The target is a tyrosine-protein phosphatase from Enterobacterales: MNIIFERLNNYEILLKWDNPDKKITIIDILSVAVSGAILDNRIAETTRDRYIIRHDTFSKPTYRLTCGHQTSIVSERVLPLEGANNFRDAGGYETENGMMVRWGKLYRSDHLHRLTNNDFLYLAPLGIRTIIDYRTAEEIARQPNHLWTEDVKCVCLTPNASSAELAATTSGDAEKVDLLLRLATRAESGVIINSAGKIMEDQYREFIHHPDSVKAFRNMLLLLAQTGEWAVNQHCRGGKDRTGFGIALVHLALGVKKEFIYQDYMLTNQLRAERNRRRMLQYREQTKNEDVLGFLSSMMETRHSYLDASLDEIEKQYGGVERYIYDGLKIMPPTIEKLKARFLSNKKVSPFK

The starting design is a 94-residue minibinder: MTREEADEKVRRLAALAYKGGSDEEIEEAVAKVLAEVSKEDVARALKKQIDEGDEDVEDVMRAVKKLRGVDLTYGEVLERVREGEDLYEILFLS

Computed backbone of the complex, before any changes:
């Protein structure tokens, strides 16, 4: 069943679904009490194809809709935060064997430097007790996370991303453009300034075989495979590259259908589109050089070809994901079974177990 | 108003730009903050964001400069701040 989840404001959710035959749809809310117990309460029975649900708190609801013989579980994908634009639930995707990644257990985000007190109201009850931070010590020192509690354990795991960050050290748009114009005119610079995205594709290949990246992603999977029911968030600066590959790797290990892995990876473009458009307008005020502008755009986008570079490298070096995890990351099959036990559920059961 | 409360109001301006807010939305939000928060606290909070390397503070600064009639580019403001000039004086004293 395809369900559209739309937040109207802090307290109201609109659900829309296909119901051309006007069958009775049962709407239940699934929640986790402070104690950790799962609650299942009937909200409505309706023959409509849409329903507005009012809540007393600013929170992330999870619903089960039953219509005829179909049951679907839906929750809030993109978290409605003031201080983050790429914070989302990485659950709710189907695996090849018909399981589902649990809602509310695995999150991904941009950096948390700008979280507000209103964001804390939404985030505090989610049960996030661990944050994996892919950023460098320098990035963290300049923009430390602003968190809703001191009880969250922050773990720094730093994959290599140095080649893509070189131009980002400038103080403003004009300096960045000027640097790239100089690099574009130097025959011996070794840096190709165009829209092709080769520097990003090379970074995604390096995620597979660079020792720092192997160590970071191995330790990320080991951390997630620990026995526990609390949620984990992982992030970098923008939540698109280090985080984008990290989440794709978890999805691969869980057996998520490849189409949904790419769908989740590419969602960053939609969520950052307005910011990226604004940044490109500023760069266009600084230069008319389309190769420089194309290079800047390629650095801000997610592209199917960037994730392809990682997956193609896995295939080339190891022959497949299972061999990459076993031989490349040195992760044994029982560890992957723990990961699956923690993050997968049947589509018809609670997303929290 | 505490310093922490002022800092949050000013931080929300860069967060609006980071989420892709329009120039008009940012200008309106800046005008509201300038009405509620002292100019000294606004300048201090903006300076902190500049020192942290916040990329989206440039958009906030553009709105502040427009509302205050400051005829300096962002790069010129940064250069004067690096040379020791007070951001409050640059933005709010004519």
């Amino acid at each position: 069943m395809n369900i559209i989840f739309e937040r109207l404001n802090n307290y109201e959710i609109l659900l829309k679904w296909d119901n051309p035959d006007k069958k009775i749809t049962i709407i239940d809310i699934l929640s986790v009490a402070v104690s950790g117990a799962i609650l299942d309460n009937r909200i409505a029975e309706t023959t409509r194809d849409r329903y507005i649900i009012r809540h007393d708190t600013f929170s992330k609801p999870t619903y089960r809709l039953t219509c005829g013989h179909q049951t679907s579980i839906v929750s809030e994908r993109v978290l409605p935060l003031e201080g983050a634009n790429n914070f989302r639930d990485a659950g709710g995707y189907e695996t090849e064997n018909g399981m589902m990644v649990r809602w509310g257990k695995l999150y991904r985000s941009d950096h948390l430097h700008r979280l507000t007190n209103n964001d804390f109201l939404y985030l505090a009850p989610l049960g996030i007790r661990t944050i994996i931070d892919y950023r460098t010590a320098e990035e963290i020192a300049r923009q430390p996370n602003h968190l809703w509690t001191e009880d969250v354990k922050c773990v720094c795991l730093t994959p290599n991303a140095s080649s893509a960050e070189l131009a980002a050290t400038t103080s403003g748009d004009a300096e960045k453009v000027d640097l790239l114009l100089r690099l574009a005119t130097r025959a011996e610079s070794g840096v190709i300034i165009n829209s092709a995205g080769k520097i990003m594709e090379d970074q995604y290949r390096e995620f597979i075989h660079h020792p720092d990246s192997v160590k970071a992603f191995r330790n990320m999977l080991l951390l997630l495979a620990q026995t526990g029911e609390w949620a984990v968030n992982q992030h970098c600066r923008g939540g698109k590259d280090r985080t984008g590959f990290g989440i794709a790797l978890v999805h691969l290990a869980l057996g998520v259908k490849k189409e949904f892995i790419y769908q989740d990876y590419m969602l960053t473009n939609q969520l950052r589109a307005e910011r990226n458009r604004r940044r490109m307008l500023q760069y266009r005020e600084q230069t008319k050089n389309e190769d420089v502008l194309g290079f800047l755009s390629s650095m801000m986008e997610t592209r199917h070809s960037y994730l392809d570079a990682s997956l193609d490298e896995i295939e080339k070096q190891y022959g497949g994901v299972e061999r990459y995890i076993y031989d490349g990351l040195k992760i044994m099959p029982p560890t992957i079974e723990k990961l699956k036990a923690r993050f997968l559920s049947n589509k018809k059961v609670s997303p929290f177990k | 108003m505490t310093r922490e409360e002022a800092d949050e109001k000013v931080r929300r301006l860069a967060a609006l730009a980071y989420k892709g807010g329009s120039d008009e939305e940012i200008e309106e939000a800046v005008a509201k903050v300038l009405a509620e928060v002292s100019k000294e606290d606004v300048a201090r909070a903006l300076k902190k964001q500049i020192d942290e390397g916040d990329e989206d503070v440039e958009d906030v600064m553009r709105a502040v400069k427009k509302l205050r009639g400051v005829d300096l580019t962002y790069g010129e403001v940064l250069e004067r701040v690096r040379e020791g000039e007070d951001l409050y004086e640059i933005l709010f004293l004519s």

The site spans target loops carrying E82, N85, H113, R114 and Q143, along with helical residues such as N117, R142 and the arginine cluster R272, R275, R278 and R279. All structures and binding outcomes here are computed predictions, not experimental measurements.

The binder's R12, in helix 1, forms a salt bridge with target E82 and rests against T116. How is R12V expected to fare? Binding is likely comparable to the starting design, which stays. Valine only grazes T116, suggesting that the salt bridge adds little.

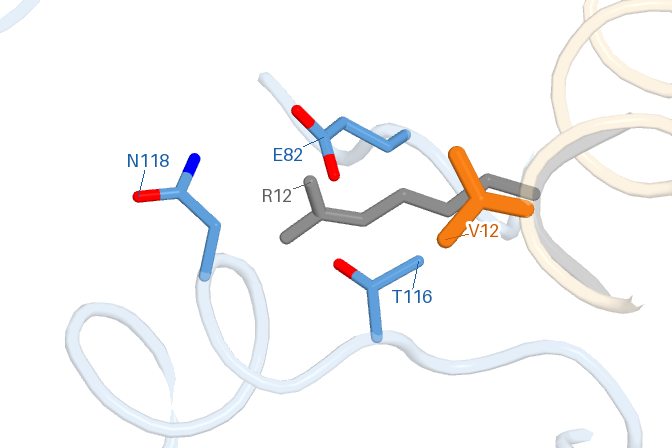
R12V near target E82 and T116, with the old side chain gray, the new one orange and target residues blue. The close-ups each come from a single predicted structure, whose polar contacts are dashed; the text counts only contacts that most of the models share.

In helix 3, binder E52 hydrogen-bonds to target H113. Does E52D bind better or worse? Neither: predicted binding is about equal, so E52 remains. The shorter aspartate loses the bond and just brushes target R142 and Q143, so that bond seems dispensable.

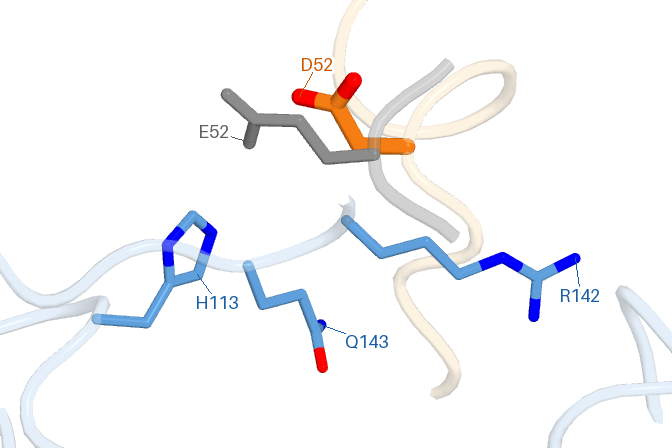
E52D beside target H113, R142 and Q143.

Binder D54, in a loop, and D56, in helix 4, both pair with target R114. D56 also pairs with target R275, while L78 in helix 5 grazes target S171. Would D54N + D56L + L78Y boost affinity? No, predicted affinity falls sharply, and no reliable bound arrangement emerges. Removing two acids beside R114 may be too much, though no single mutation can be blamed.

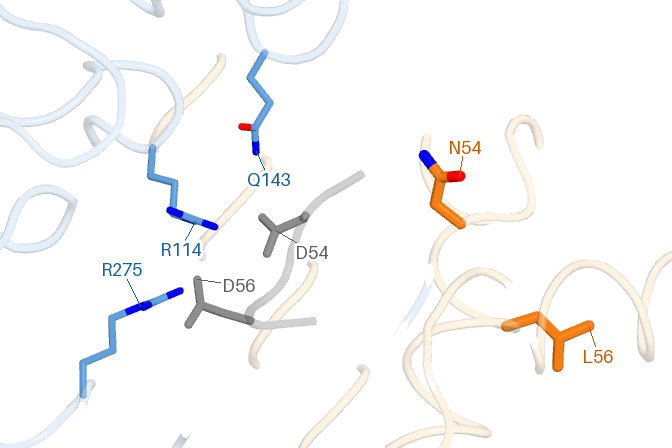
D54N + D56L laid onto the earlier design's pose, with target R114, Q143 and R275.

Binder K19, in helix 1, hydrogen-bonds to the target's L81 backbone and lies against E82, while binder E52 bonds to target H113. Does K19L + E52W compromise recognition? Yes, predicted binding weakens, and the binder's placement is uncertain. Leucine cannot make lysine's side-chain hydrogen bonds, but the bulky tryptophan could also be responsible.

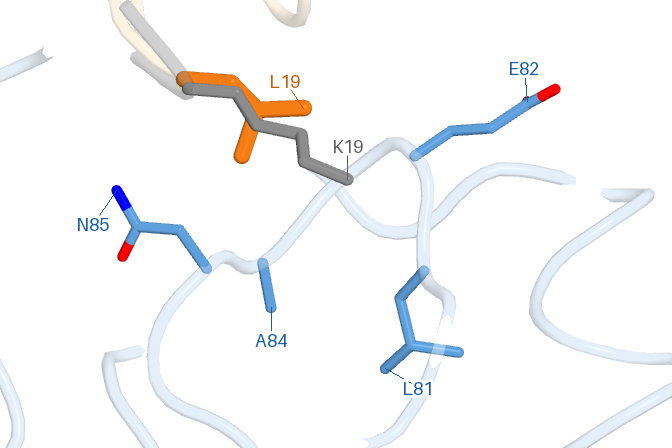
K19L near target L81, E82, A84 and N85.

What should we expect from D54E, which lengthens the binder acid paired with target R114? Binding is likely unchanged, and the mutation is not kept. Glutamate preserves the salt bridge and adds a hydrogen bond to target Q143, so either acid appears to fit.

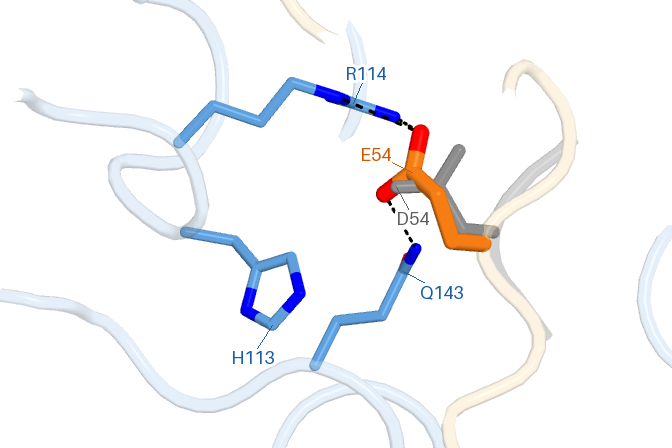
D54E with target H113, R114 and Q143.

Binder R11 in helix 1 leans on target R114, and D59 in helix 4 on target R278. The binder's loop residue E55 forms salt bridges with target K176, R237 and R275, and its backbone bonds to R279. Is R11E + E55A + D59N better or worse? Worse, by prediction. E11 has no steady contact, A55 only skims R279, and N59 hydrogen-bonds to target Q282. Taking an acid from such positive surroundings is a plausible cause, although it is not tested alone.

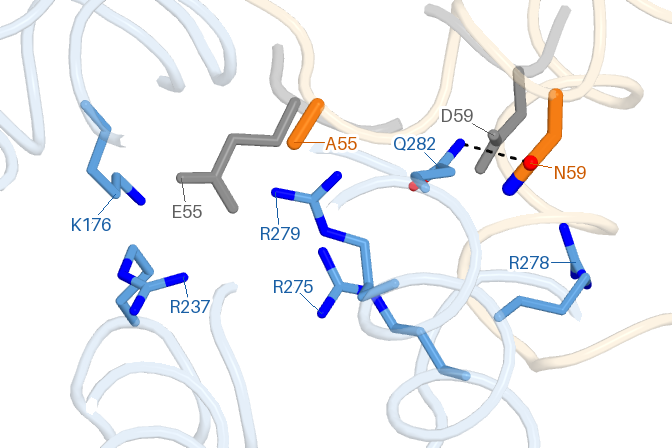
E55A + D59N among target K176, R237, R275, R278, R279 and Q282.

Next to binder E52 and its bond to target H113, the loop residue G53 lightly touches target R142 and Q143. Would E52Q + G53K raise affinity? Yes, predicted affinity rises, making this the best design so far. Q52 grazes target H113 and R142, and K53 grazes target R142 and S171. These faint contacts do not explain the gain.

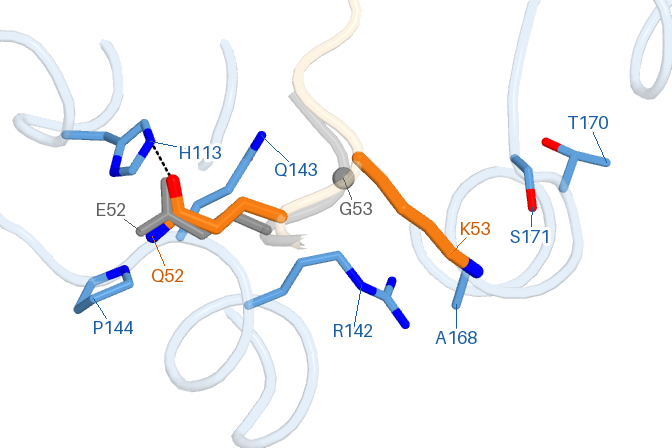
E52Q + G53K near target H113, R142, Q143 and S171.

The backbone of binder loop residue G21 hydrogen-bonds to target R278, while binder D56 pairs with target R114 and R275. Does G21W + D56A harm recognition? Yes, predicted binding is far weaker, with no dependable picture of the complex. Tryptophan may strain the loop, and alanine offers the arginines no polar partner, but this candidate cannot separate those effects.

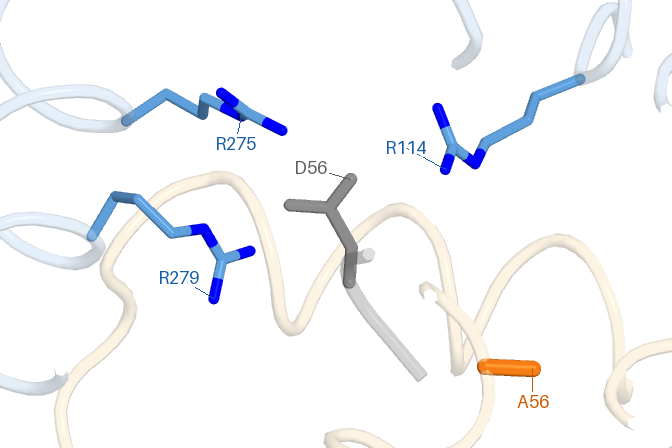
D56A laid onto the earlier design's pose, with target R114, R275 and R279.

What is the outlook for K19W, which replaces the binder lysine contacting target L81 and E82? Binding is likely impaired relative to the best design so far. Yet tryptophan bonds to the backbones of both residues and lies against target E82, A84 and N85. The added contacts do not account for the loss; perhaps lysine's positive charge matters beside acidic E82.

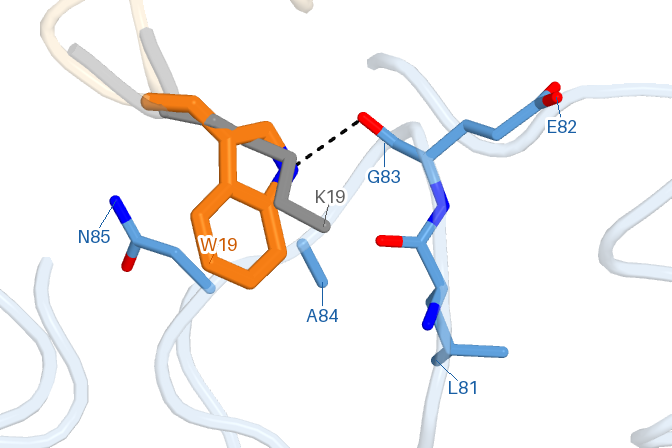
K19W against the target loop from L81 to N85.

Binder E8, in helix 1, sits against target T116 and N117 and hydrogen-bonds to the N117 backbone. Does E8D bind better or worse? Far better, by prediction, and it joins E52Q + G53K in the best design so far. Aspartate keeps both interactions with N117, while target N85 gains contact with binder K19 and loses a bond to the backbone of binder Y18. The shorter side chain may hold the N117 bond with less loss of flexibility, though the contacts hardly explain so large a gain.

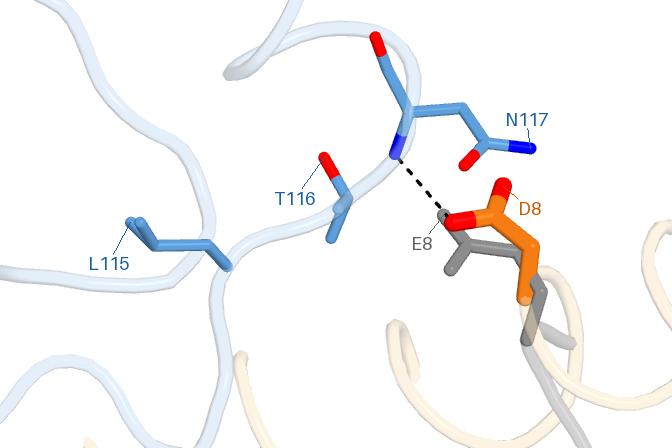
E8D beside target L115, T116 and N117.

Binder D8 now holds target N117, binder K19 contacts target L81, E82 and N85, and R62 in helix 4 sits near the like-charged target R278. Would D8T + K19Y + R62Q boost affinity? No, expected affinity drops steeply, and the binder cannot be placed with confidence. Losing the aspartate and lysine may outweigh any relief from repulsion, but their shares are unknown.

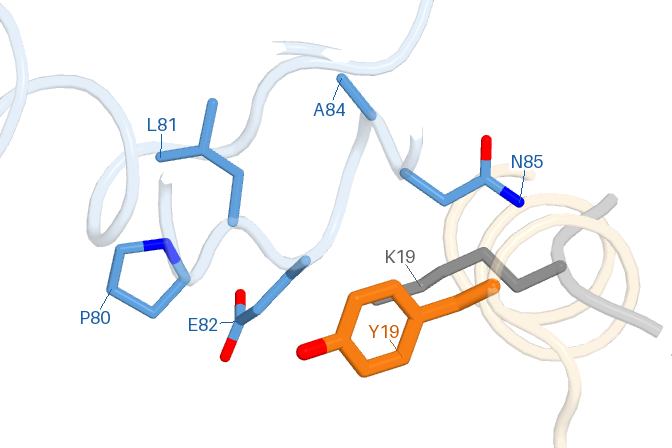
K19Y near target L81, E82, A84 and N85.

Binder G21 still bonds to target R278 through its backbone. Does G21W alone compromise recognition? Yes, modelled binding is weaker. The backbone bond survives and the ring finds no partner, so the contacts offer no clear cause. The loop may prefer glycine's conformational freedom.

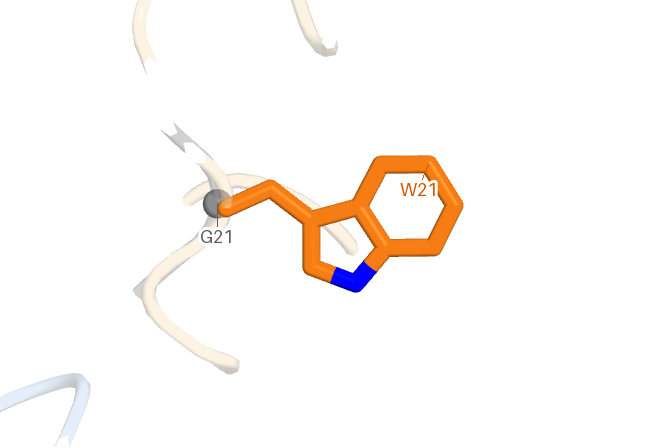
G21W, with no target residue close enough to be drawn.

Binder A14 in helix 1 brushes target R114, and the loop residue S22 brushes target R278. Binder D56 retains its salt bridges to target R114 and R275. How should A14G + S22A + D56S fare? Binding is likely improved, and all three mutations enter the best design so far. G14 and S56 only skim R114, and A22 has no steady contact. Elsewhere, binder Y18 settles against target N85 and the binder's Q52 backbone bonds to target Q143. The D56 salt bridges are evidently not essential here. Smaller side chains may let the binder seat differently, though none earns individual credit.

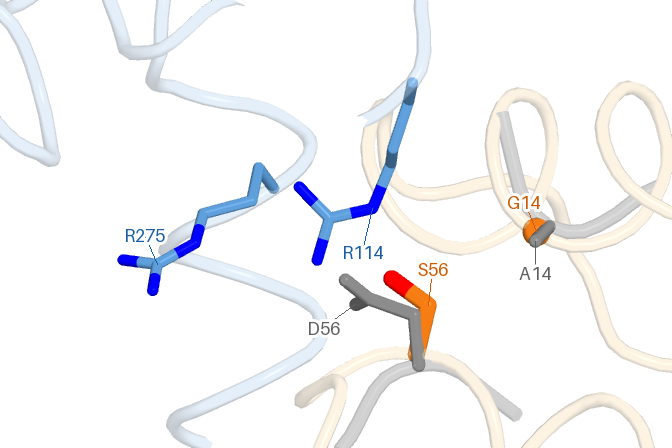
A14G + D56S with target R114 and R275.

The binder's loop residue G20 lightly touches target E274, R275 and R278. Is G20R better or worse? It is predicted to be far worse. Although R20 gains a backbone hydrogen bond to R278, it puts a large positive side chain near target arginines, so repulsion or loop strain probably dominates.

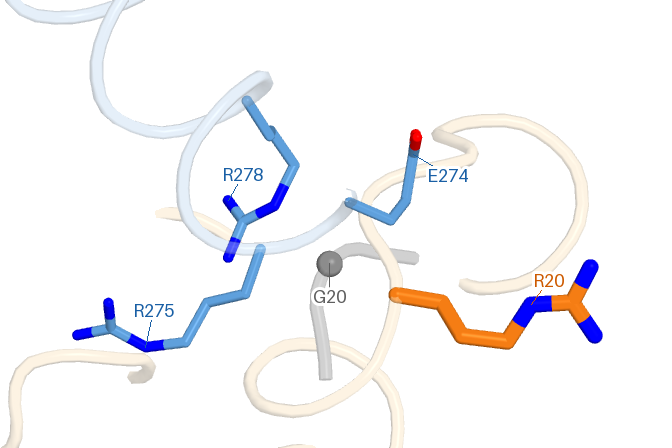
G20R beside target E274, R275 and R278.

Binder Y18, in helix 1, nestles against target N85, D110 and R114 and hydrogen-bonds to D110 and R272. Binder E55 pairs with target R275. Would Y18A + E55D increase affinity? No, predicted affinity goes down, and neither mutation is kept. A18 retains only the R114 contact, while D55 forms salt bridges with target R114, R237 and R275. Losing tyrosine's ring and hydroxyl seems the likelier cause, although the mutations are not separated.

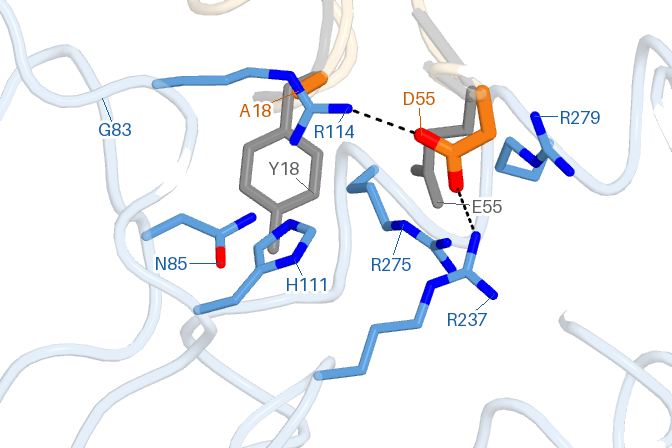
Y18A + E55D among target N85, H111, R114, R237 and R275.

The best design overall carries E8D + A14G + S22A + E52Q + G53K + D56S and is predicted to bind far better than the start, with a confidently modelled interface: MTREEADDKVRRLGALAYKGGADEEIEEAVAKVLAEVSKEDVARALKKQIDQKDESVEDVMRAVKKLRGVDLTYGEVLERVREGEDLYEILFLS

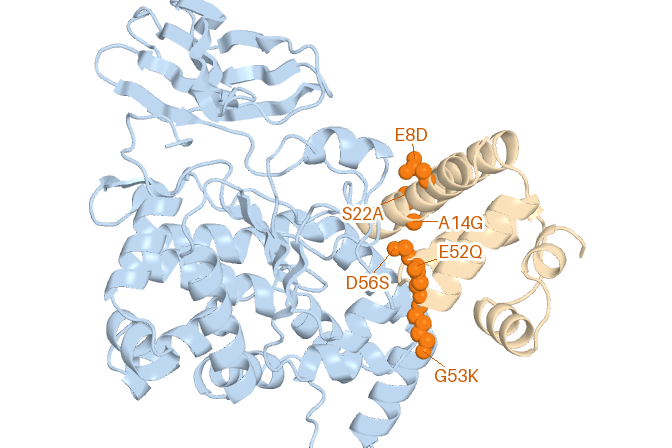
The final complex, with the target pale blue, the binder pale orange and side chains that differ from the start as orange spheres.

For this target, the predictions favor a binder whose first helix offers a short aspartate at position 8 to the target's N117 backbone, a tyrosine at 18 to target D110 and R272, and a lysine at 19 to target L81 and E82. Single mutations support the choices at 8 and 19, while the case for 18 is less direct. Acids at binder positions 54 and 55 appear to suit target R114 and R275, with either length tolerated at 54. The binder's Q52 and K53 are favored as a pair, and its small G14, A22 and S56 as a group.

The predictions argue against bulky replacements for binder glycines 20 and 21, especially arginine at 20, and against aromatic or greasy residues at 19. Nonpolar residues at 56 also deserve caution, although they appear only alongside other mutations. Extra contacts alone are a poor guide to predicted binding here, and each side chain's size and charge seem to matter more.